# Fitting a helical minibinder to a PI4KB/PIK1 accessory domain

How does a small protein cover an oily surface bordered by charges? It has to bury hydrocarbon while leaving every polar group with a partner or with water. That was the problem posed by a largely helical site on the PI4KB/PIK1 accessory domain-containing protein of Triparma laevis.

The target sequence: MGTNQSSTSSLSAEYRESLLTSVFLDEDDGEGQGVTRSRRKAKAIDMEKMTMIIWSFREQPEMVSFISNFLAKYSGEKLVFDGIEFYLPQLAHMIIHLEVDWPSTTLEQFALVISQHSLHFALQFNWILVCALQDYQPETSGGEVNPTYNELFYTRCIKLLQNMER

The starting binder, 71 residues long: GMTRREILREIYRIATAVVERGDPDDEEDFADDIEAMRLLLYAYLKLEQGDMGPARALLDRAAEILERRRR

Modelled complex:
Amino acid sequence: MGTNQSSTSSLSAEYRESLLTSVFLDEDDGEGQGVTRSRRKAKAIDMEKMTMIIWSFREQPEMVSFISNFLAKYSGEKLVFDGIEFYLPQLAHMIIHLEVDWPSTTLEQFALVISQHSLHFALQFNWILVCALQDYQPETSGGEVNPTYNELFYTRCIKLLQNMER
Amino acid sequence: GMTRREILREIYRIATAVVERGDPDDEEDFADDIEAMRLLLYAYLKLEQGDMGPARALLDRAAEILERRRR
């Protein structure tokens, strides 16, 4: 009986552990010298690695919620906010393509809050959503069935655009 | 011990508590929240690997952080 456990993709667990080791830009990177117990260091998050971690949890909506609520809680920290703006395309991709089906994700609420604080972010997010609508709408502009139609993603983009118009 | 499902449920419960325990009043609260988040994500990865003992230990450490910061 072949146990064809392809562990390559799902068993990048060691890789994901490596990401967790460094995603929080912290104190012990060779400079953790001397302080009696320097448990409190820079409060920064490597948002590139964080987007990878969020995506790796995409089938566990409670973990996505935890991470996004955490980011929303600390979005007022400059280093967190700057990373959120810089990685907007990756965040938007995740917001649109999460396979969980709940009325409002904390990640999307987070993006809406940032849009209220940054016109540049709002315009970019709006543009990304409009482009995604074209990808997922029921019919192409020529009236043919859209081979990439996806009702969940399409509906989500419409909801998000409506929420941004408030 | 706990079953895989029970450990997962506890991870979710503690993660919610981290987020909901109020605004961080100082830098120590932020550092504690970061460490709790790190521990919970690690616990989930260990659970995914089937390492239920290590997952539970990481979960317990995260819970201890929350208990340490009472108002």

Every structure and outcome here came from computer prediction, with nothing measured at the bench. At each step, a script mutated the current lead, the best design so far, and the result was compared with that lead.

## Along the second helix

Step 1 changed binder alanine 31 to glutamine and aspartate 33 to tryptophan. Ala31 had no steady partner, while Asp33 formed a salt bridge with target Lys73 and a hydrogen bond with Tyr74. The pair came out far behind in the prediction, with no reliable placement of the binder. Losing those polar links may have mattered, but neither mutation was tested alone.

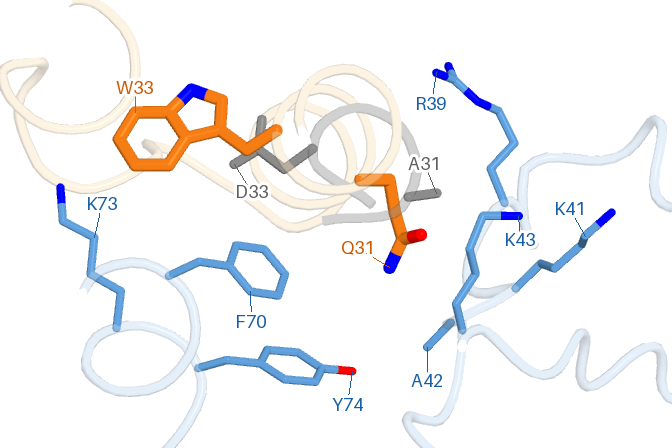
Aspartate 33 to tryptophan and alanine 31 to glutamine near target Phe70, Lys73 and Tyr74, with old side chains gray, new ones orange and target residues blue. In every panel, a dashed line is a polar contact in that particular model; a bond that most other predictions lack is treated as absent in the text.

Step 2 took binder tyrosine 44 to serine. The ring had rested against target Phe57, Gln60 and Met63. This mutation was predicted to strengthen binding and gave a new lead. Ser44 hydrogen-bonded to target Gln60, so a small polar group perhaps suited this spot better than a bulky ring.

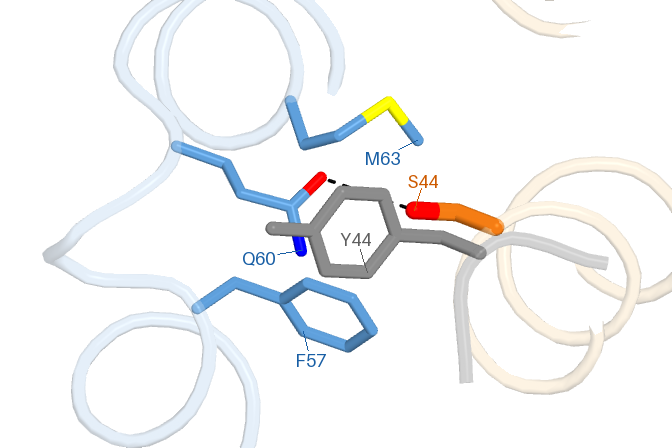
Tyrosine 44 to serine, beside target Phe57, Gln60 and Met63.

Step 3 combined binder isoleucine 34 to glutamine with lysine 46 to arginine. Ile34 had touched target Phe24, Lys43 and Phe70, and Lys46 had paired with target Glu17. The design came out ahead in the prediction, and both mutations were carried forward. Gln34 stayed against target Phe24 and hydrogen-bonded to the backbone of Lys43, while Arg46 preserved the salt bridge. Either could have supplied the gain.

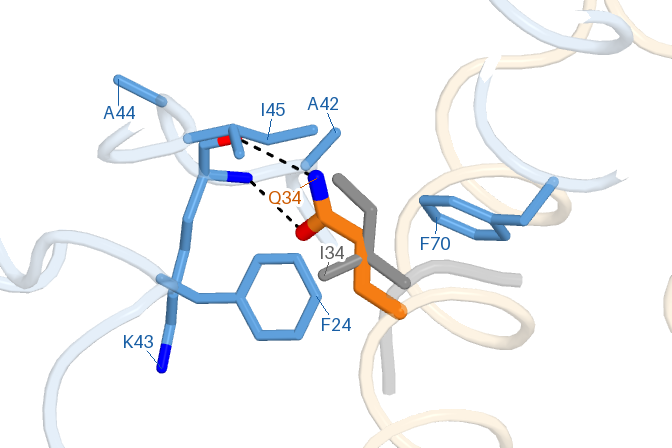
Isoleucine 34 to glutamine, with target Phe24, Ala42, Lys43 and Phe70.

## The rim and the first helix

In step 4, binder glutamate 28 went to alanine and leucine 40 to methionine. Their partners had been target Arg40, through a salt bridge, and target Phe66, respectively. Predicted binding held level, so the lead stayed. Met40 still met target Phe66, while Ala28 had no lasting contact, suggesting that the salt bridge was dispensable.

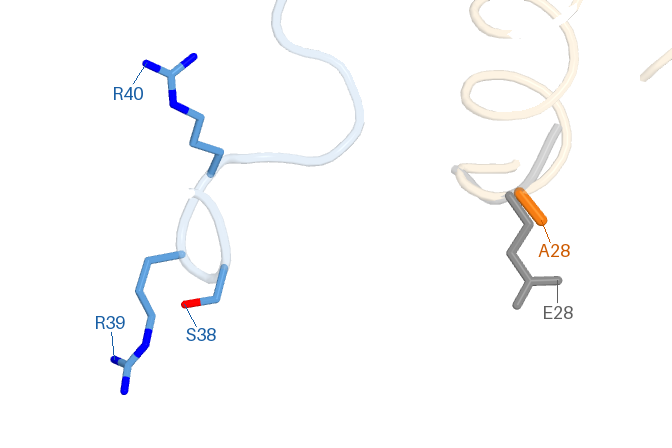
Glutamate 28 to alanine, near target Arg39 and Arg40.

Step 5 changed binder tyrosine 12 to histidine and alanine 31 to tryptophan. Tyr12 had lain against target Glu62 and Met63, and Ala31 now bordered target Arg40 through Ala42. The prediction hardly moved, and neither mutation was kept. His12 retained target Glu62, and Trp31 merely brushed the surface, apparently finding no pocket.

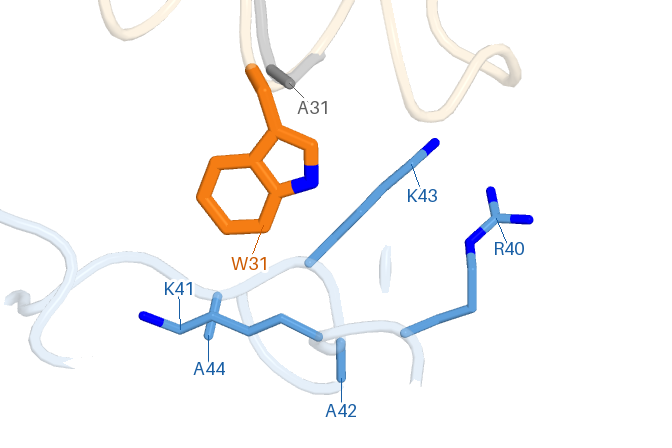
Alanine 31 to tryptophan, alongside target Arg40 through Ala44.

Step 6 brought binder glutamate 28 to aspartate and phenylalanine 30 to glutamate. Glu28 had bridged to target Arg40, and Phe30 had touched target Ala42, Phe70, Tyr74 and Glu77. The result was a predicted tie, leaving the lead in place. Asp28 only grazed its former partner, while Glu30 lost target Phe70 and sat near the like charge of Glu77. The contacts did not explain this tolerance.

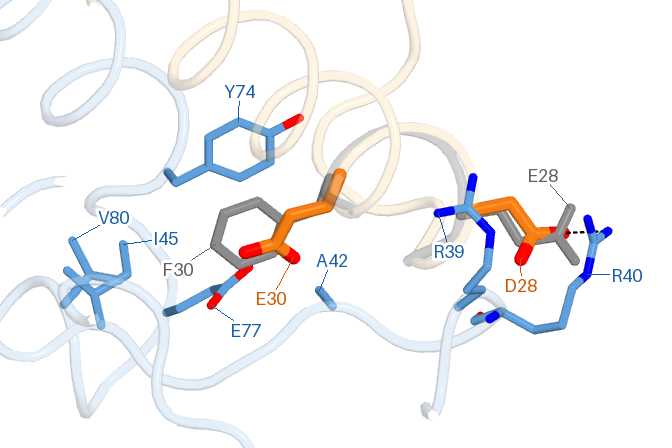
Phenylalanine 30 to glutamate and glutamate 28 to aspartate, with target Arg40, Tyr74 and Glu77.

Step 7 reversed a charge, binder aspartate 29 to lysine, where the side chain had only skimmed target Tyr74. Predicted binding was essentially unchanged, and the lead stood. Lys29 was just as detached, so it probably faced mostly water.

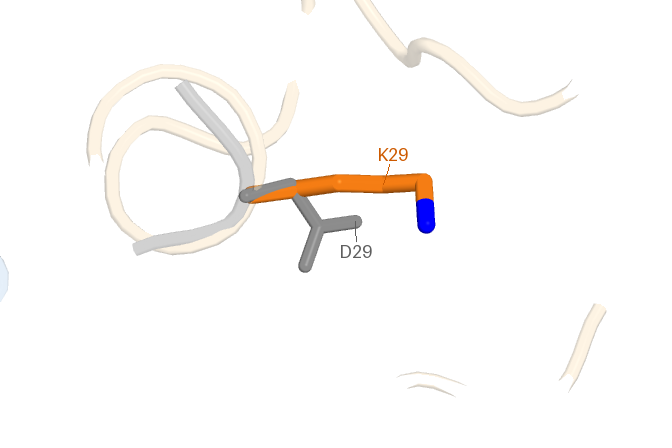
Aspartate 29 to lysine, with no target residue close enough to draw.

## The central patch and its neighbors

Step 8 mutated binder leucine 41 to asparagine. The leucine had nestled among target Leu20, Phe57 and Ile67. The design fell far behind in the prediction, and no trustworthy complex emerged. An amide would presumably have shed its water there without finding hydrogen-bond partners.

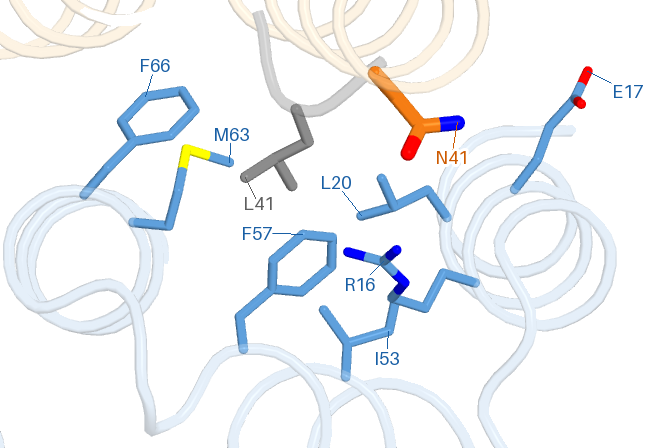
Leucine 41 to asparagine, among target Leu20, Ile53, Phe57 and Met63.

Step 9 paired binder tyrosine 12 to phenylalanine with glutamate 27 to glutamine. Tyr12 had contacted target Glu62 and Met63, while Glu27 had touched target Lys41 and hydrogen-bonded to the backbone of Ala42. The prediction showed no real difference, and the lead remained. Phe12 kept the same neighbors, suggesting that the hydroxyl was unnecessary, and Gln27 found a replacement hydrogen bond with target Glu77.

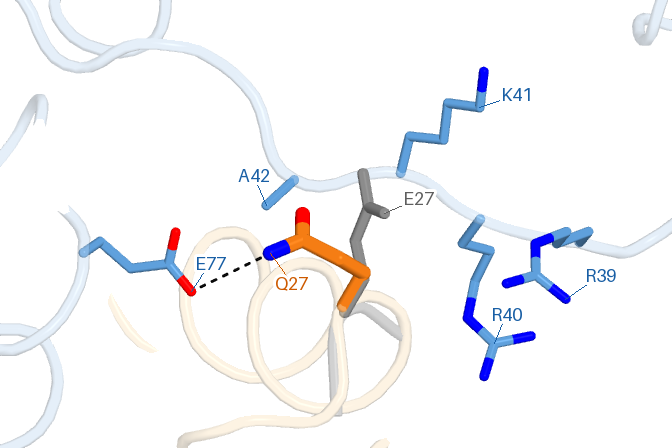
Glutamate 27 to glutamine, near target Lys41, Ala42 and Glu77.

Step 10 changed binder valine 19 to tryptophan and tyrosine 42 to lysine. Val19 had met target Phe66 and Asn69. Tyr42 had covered target Leu20 and hydrogen-bonded to Thr21 and the backbone of Glu17. Together, the mutations were predicted to weaken binding sharply. Trp19 left target Phe66 for Asn69 and Lys73, while Lys42 kept only Leu20. Either loss could have been responsible.

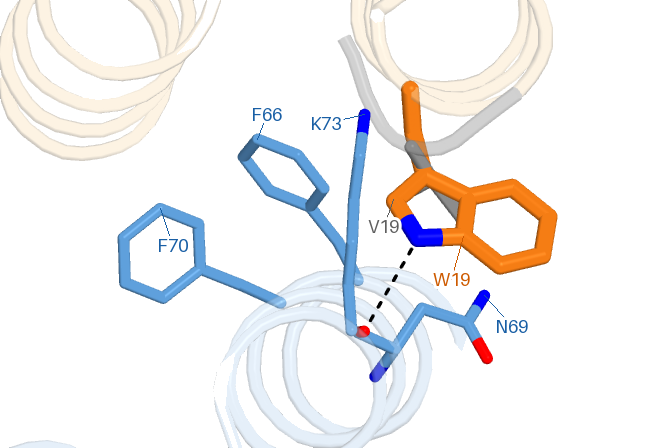
Valine 19 to tryptophan, beside target Phe66, Asn69 and Lys73.

Step 11 took binder glutamate 27 to aspartate and methionine 37 to phenylalanine. Glu27 had leaned on target Lys41 and Ala42, and Met37 had sat among target Phe24, Met50, Phe66 and Phe70. This pair came out ahead in the prediction and became the current lead. Asp27 had no stable partner, whereas Phe37 kept the methionine's neighbors and also reached target Ile67. A fuller aromatic pocket was a plausible cause, although the two mutations were not separated.

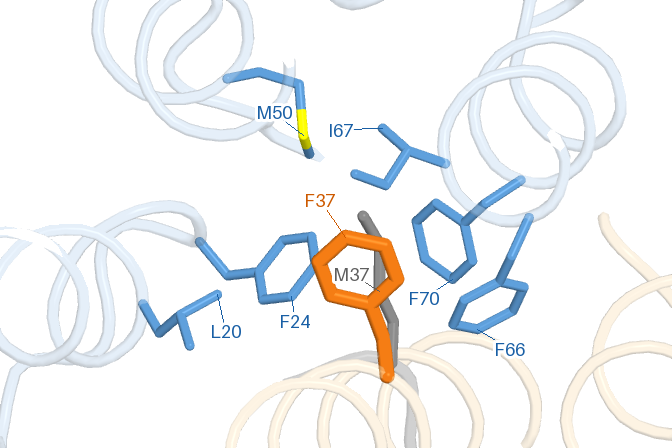
Methionine 37 to phenylalanine, surrounded by target Phe24, Met50, Phe66, Ile67 and Phe70.

Step 12 changed binder leucine 41 to glutamate, at a position then touching target Leu20, Phe57, Met63 and Ile67. A large loss of binding was predicted. Glu41 made only glancing contact with target Leu19, Ile53 and Met63, probably because a charge was costly to bury in such oily surroundings.

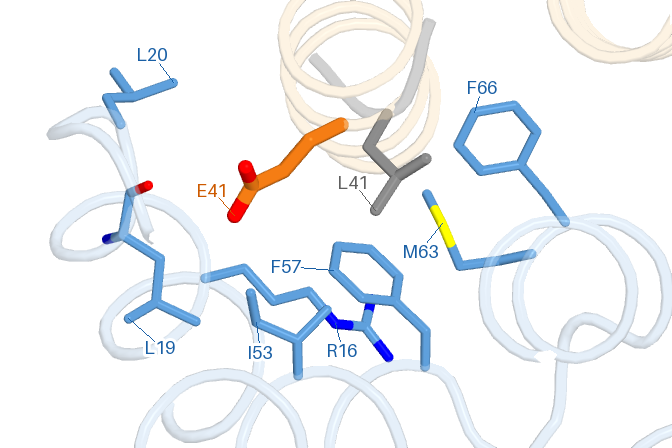
Leucine 41 to glutamate, with target Leu19, Leu20, Ile53, Phe57 and Met63.

## The flanks of the site

Step 13 mutated binder aspartate 27 to phenylalanine, where the aspartate had lacked a regular partner. The design came out behind in the prediction. Phe27 did reach target Glu77, so lost contact was not the explanation. This exposed position may simply have suited polar side chains.

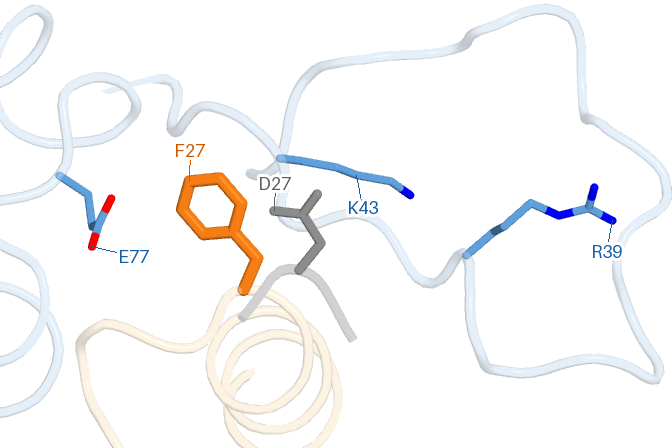
Aspartate 27 to phenylalanine, near target Arg39, Lys43 and Glu77.

Step 14 changed binder glutamine 49 to tryptophan. The glutamine had been in light contact with target Ala13 and Glu17. The mutation was predicted to weaken binding. Trp49 settled against target Ala13 and Glu14, a partly charged edge that likely offered a large ring little shelter.

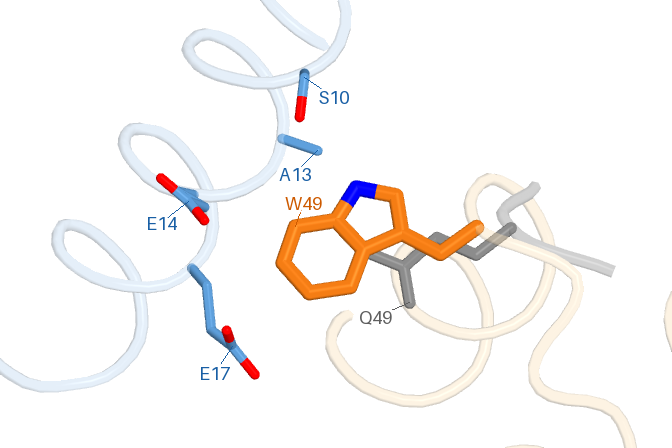
Glutamine 49 to tryptophan, beside target Ala13, Glu14 and Glu17.

## Around the aromatic cluster

Step 15 took binder phenylalanine 37 to leucine, in the pocket lined by target Phe24, Met50, Phe66, Ile67 and Phe70. Predicted binding weakened. Leu37 still touched the target's rings but missed Met50 and Ile67, suggesting that the pocket rewarded reach as well as hydrophobicity.

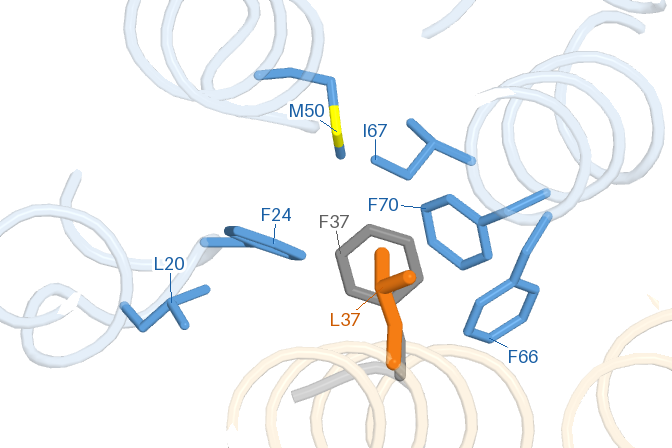
Phenylalanine 37 to leucine, with target Phe24, Met50, Phe66, Ile67 and Phe70.

Step 16 combined binder phenylalanine 30 to tyrosine with glutamate 35 to proline. Phe30 had rested on target Phe70 and Tyr74, while Glu35 had no consistent partner. The pair came out behind in the prediction. Tyr30 actually spread onto further residues, including target Ile45 and Val80, and hydrogen-bonded to the backbone of Lys43. Pro35 stayed clear of the target but may have disturbed its own helix, though its effect was not isolated.

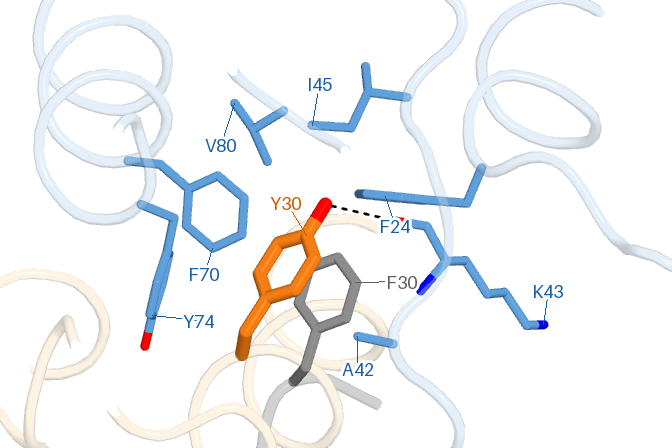
Phenylalanine 30 to tyrosine, near target Lys43, Ile45, Phe70, Tyr74 and Val80.

Step 17 mutated binder leucine 41 to proline, again amid target Leu20, Phe57, Met63 and Ile67. This was predicted to weaken binding greatly. Pro41 kept those neighbors except Ile67. Like asparagine and glutamate, it probably could not match leucine's fit, and it also lacked the backbone amide hydrogen that a helix needs.

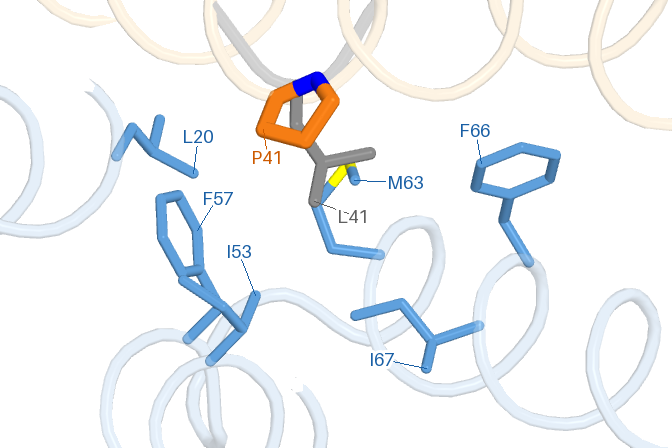
Leucine 41 to proline, among target Leu20, Phe57, Met63 and Ile67.

## The whole interface

The best design was the lead from step 11: GMTRREILREIYRIATAVVERGDPDDDEDFADDQEAFRLLLYASLRLEQGDMGPARALLDRAAEILERRRR

It carried glutamate 27 to aspartate, isoleucine 34 to glutamine, methionine 37 to phenylalanine, tyrosine 44 to serine and lysine 46 to arginine. It came out far ahead of the start in the prediction, with a confidently modelled interface.

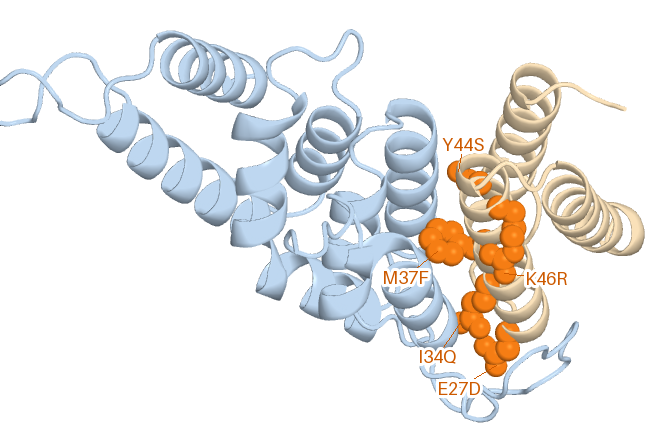
The final complex, with the target pale blue, the binder pale orange and side chains that differ from the start as orange spheres.

The predictions favored a hydrophobic center on the binder's second helix: Leu41 against target Leu20, Phe57, Met63 and Ile67, and Phe37 reaching into the neighboring aromatic pocket. Beside it, they preferred a small polar Ser44 facing target Gln60.

The favored design also kept binder Val19 on target Phe66, Gln34 by target Phe24 and Tyr42 hydrogen-bonded to target Thr21. Binder Asp33 paired with target Lys73, and binder Arg46 with target Glu17. Mutations at these positions came only in pairs, so their individual worth remained less certain.

Binder positions 12 and 28 through 30 tolerated some variation. The predictions argued against a polar residue or proline at binder position 41, leucine in place of Phe37, and large rings at positions 27 and 49, where extra contact brought a predicted loss of binding.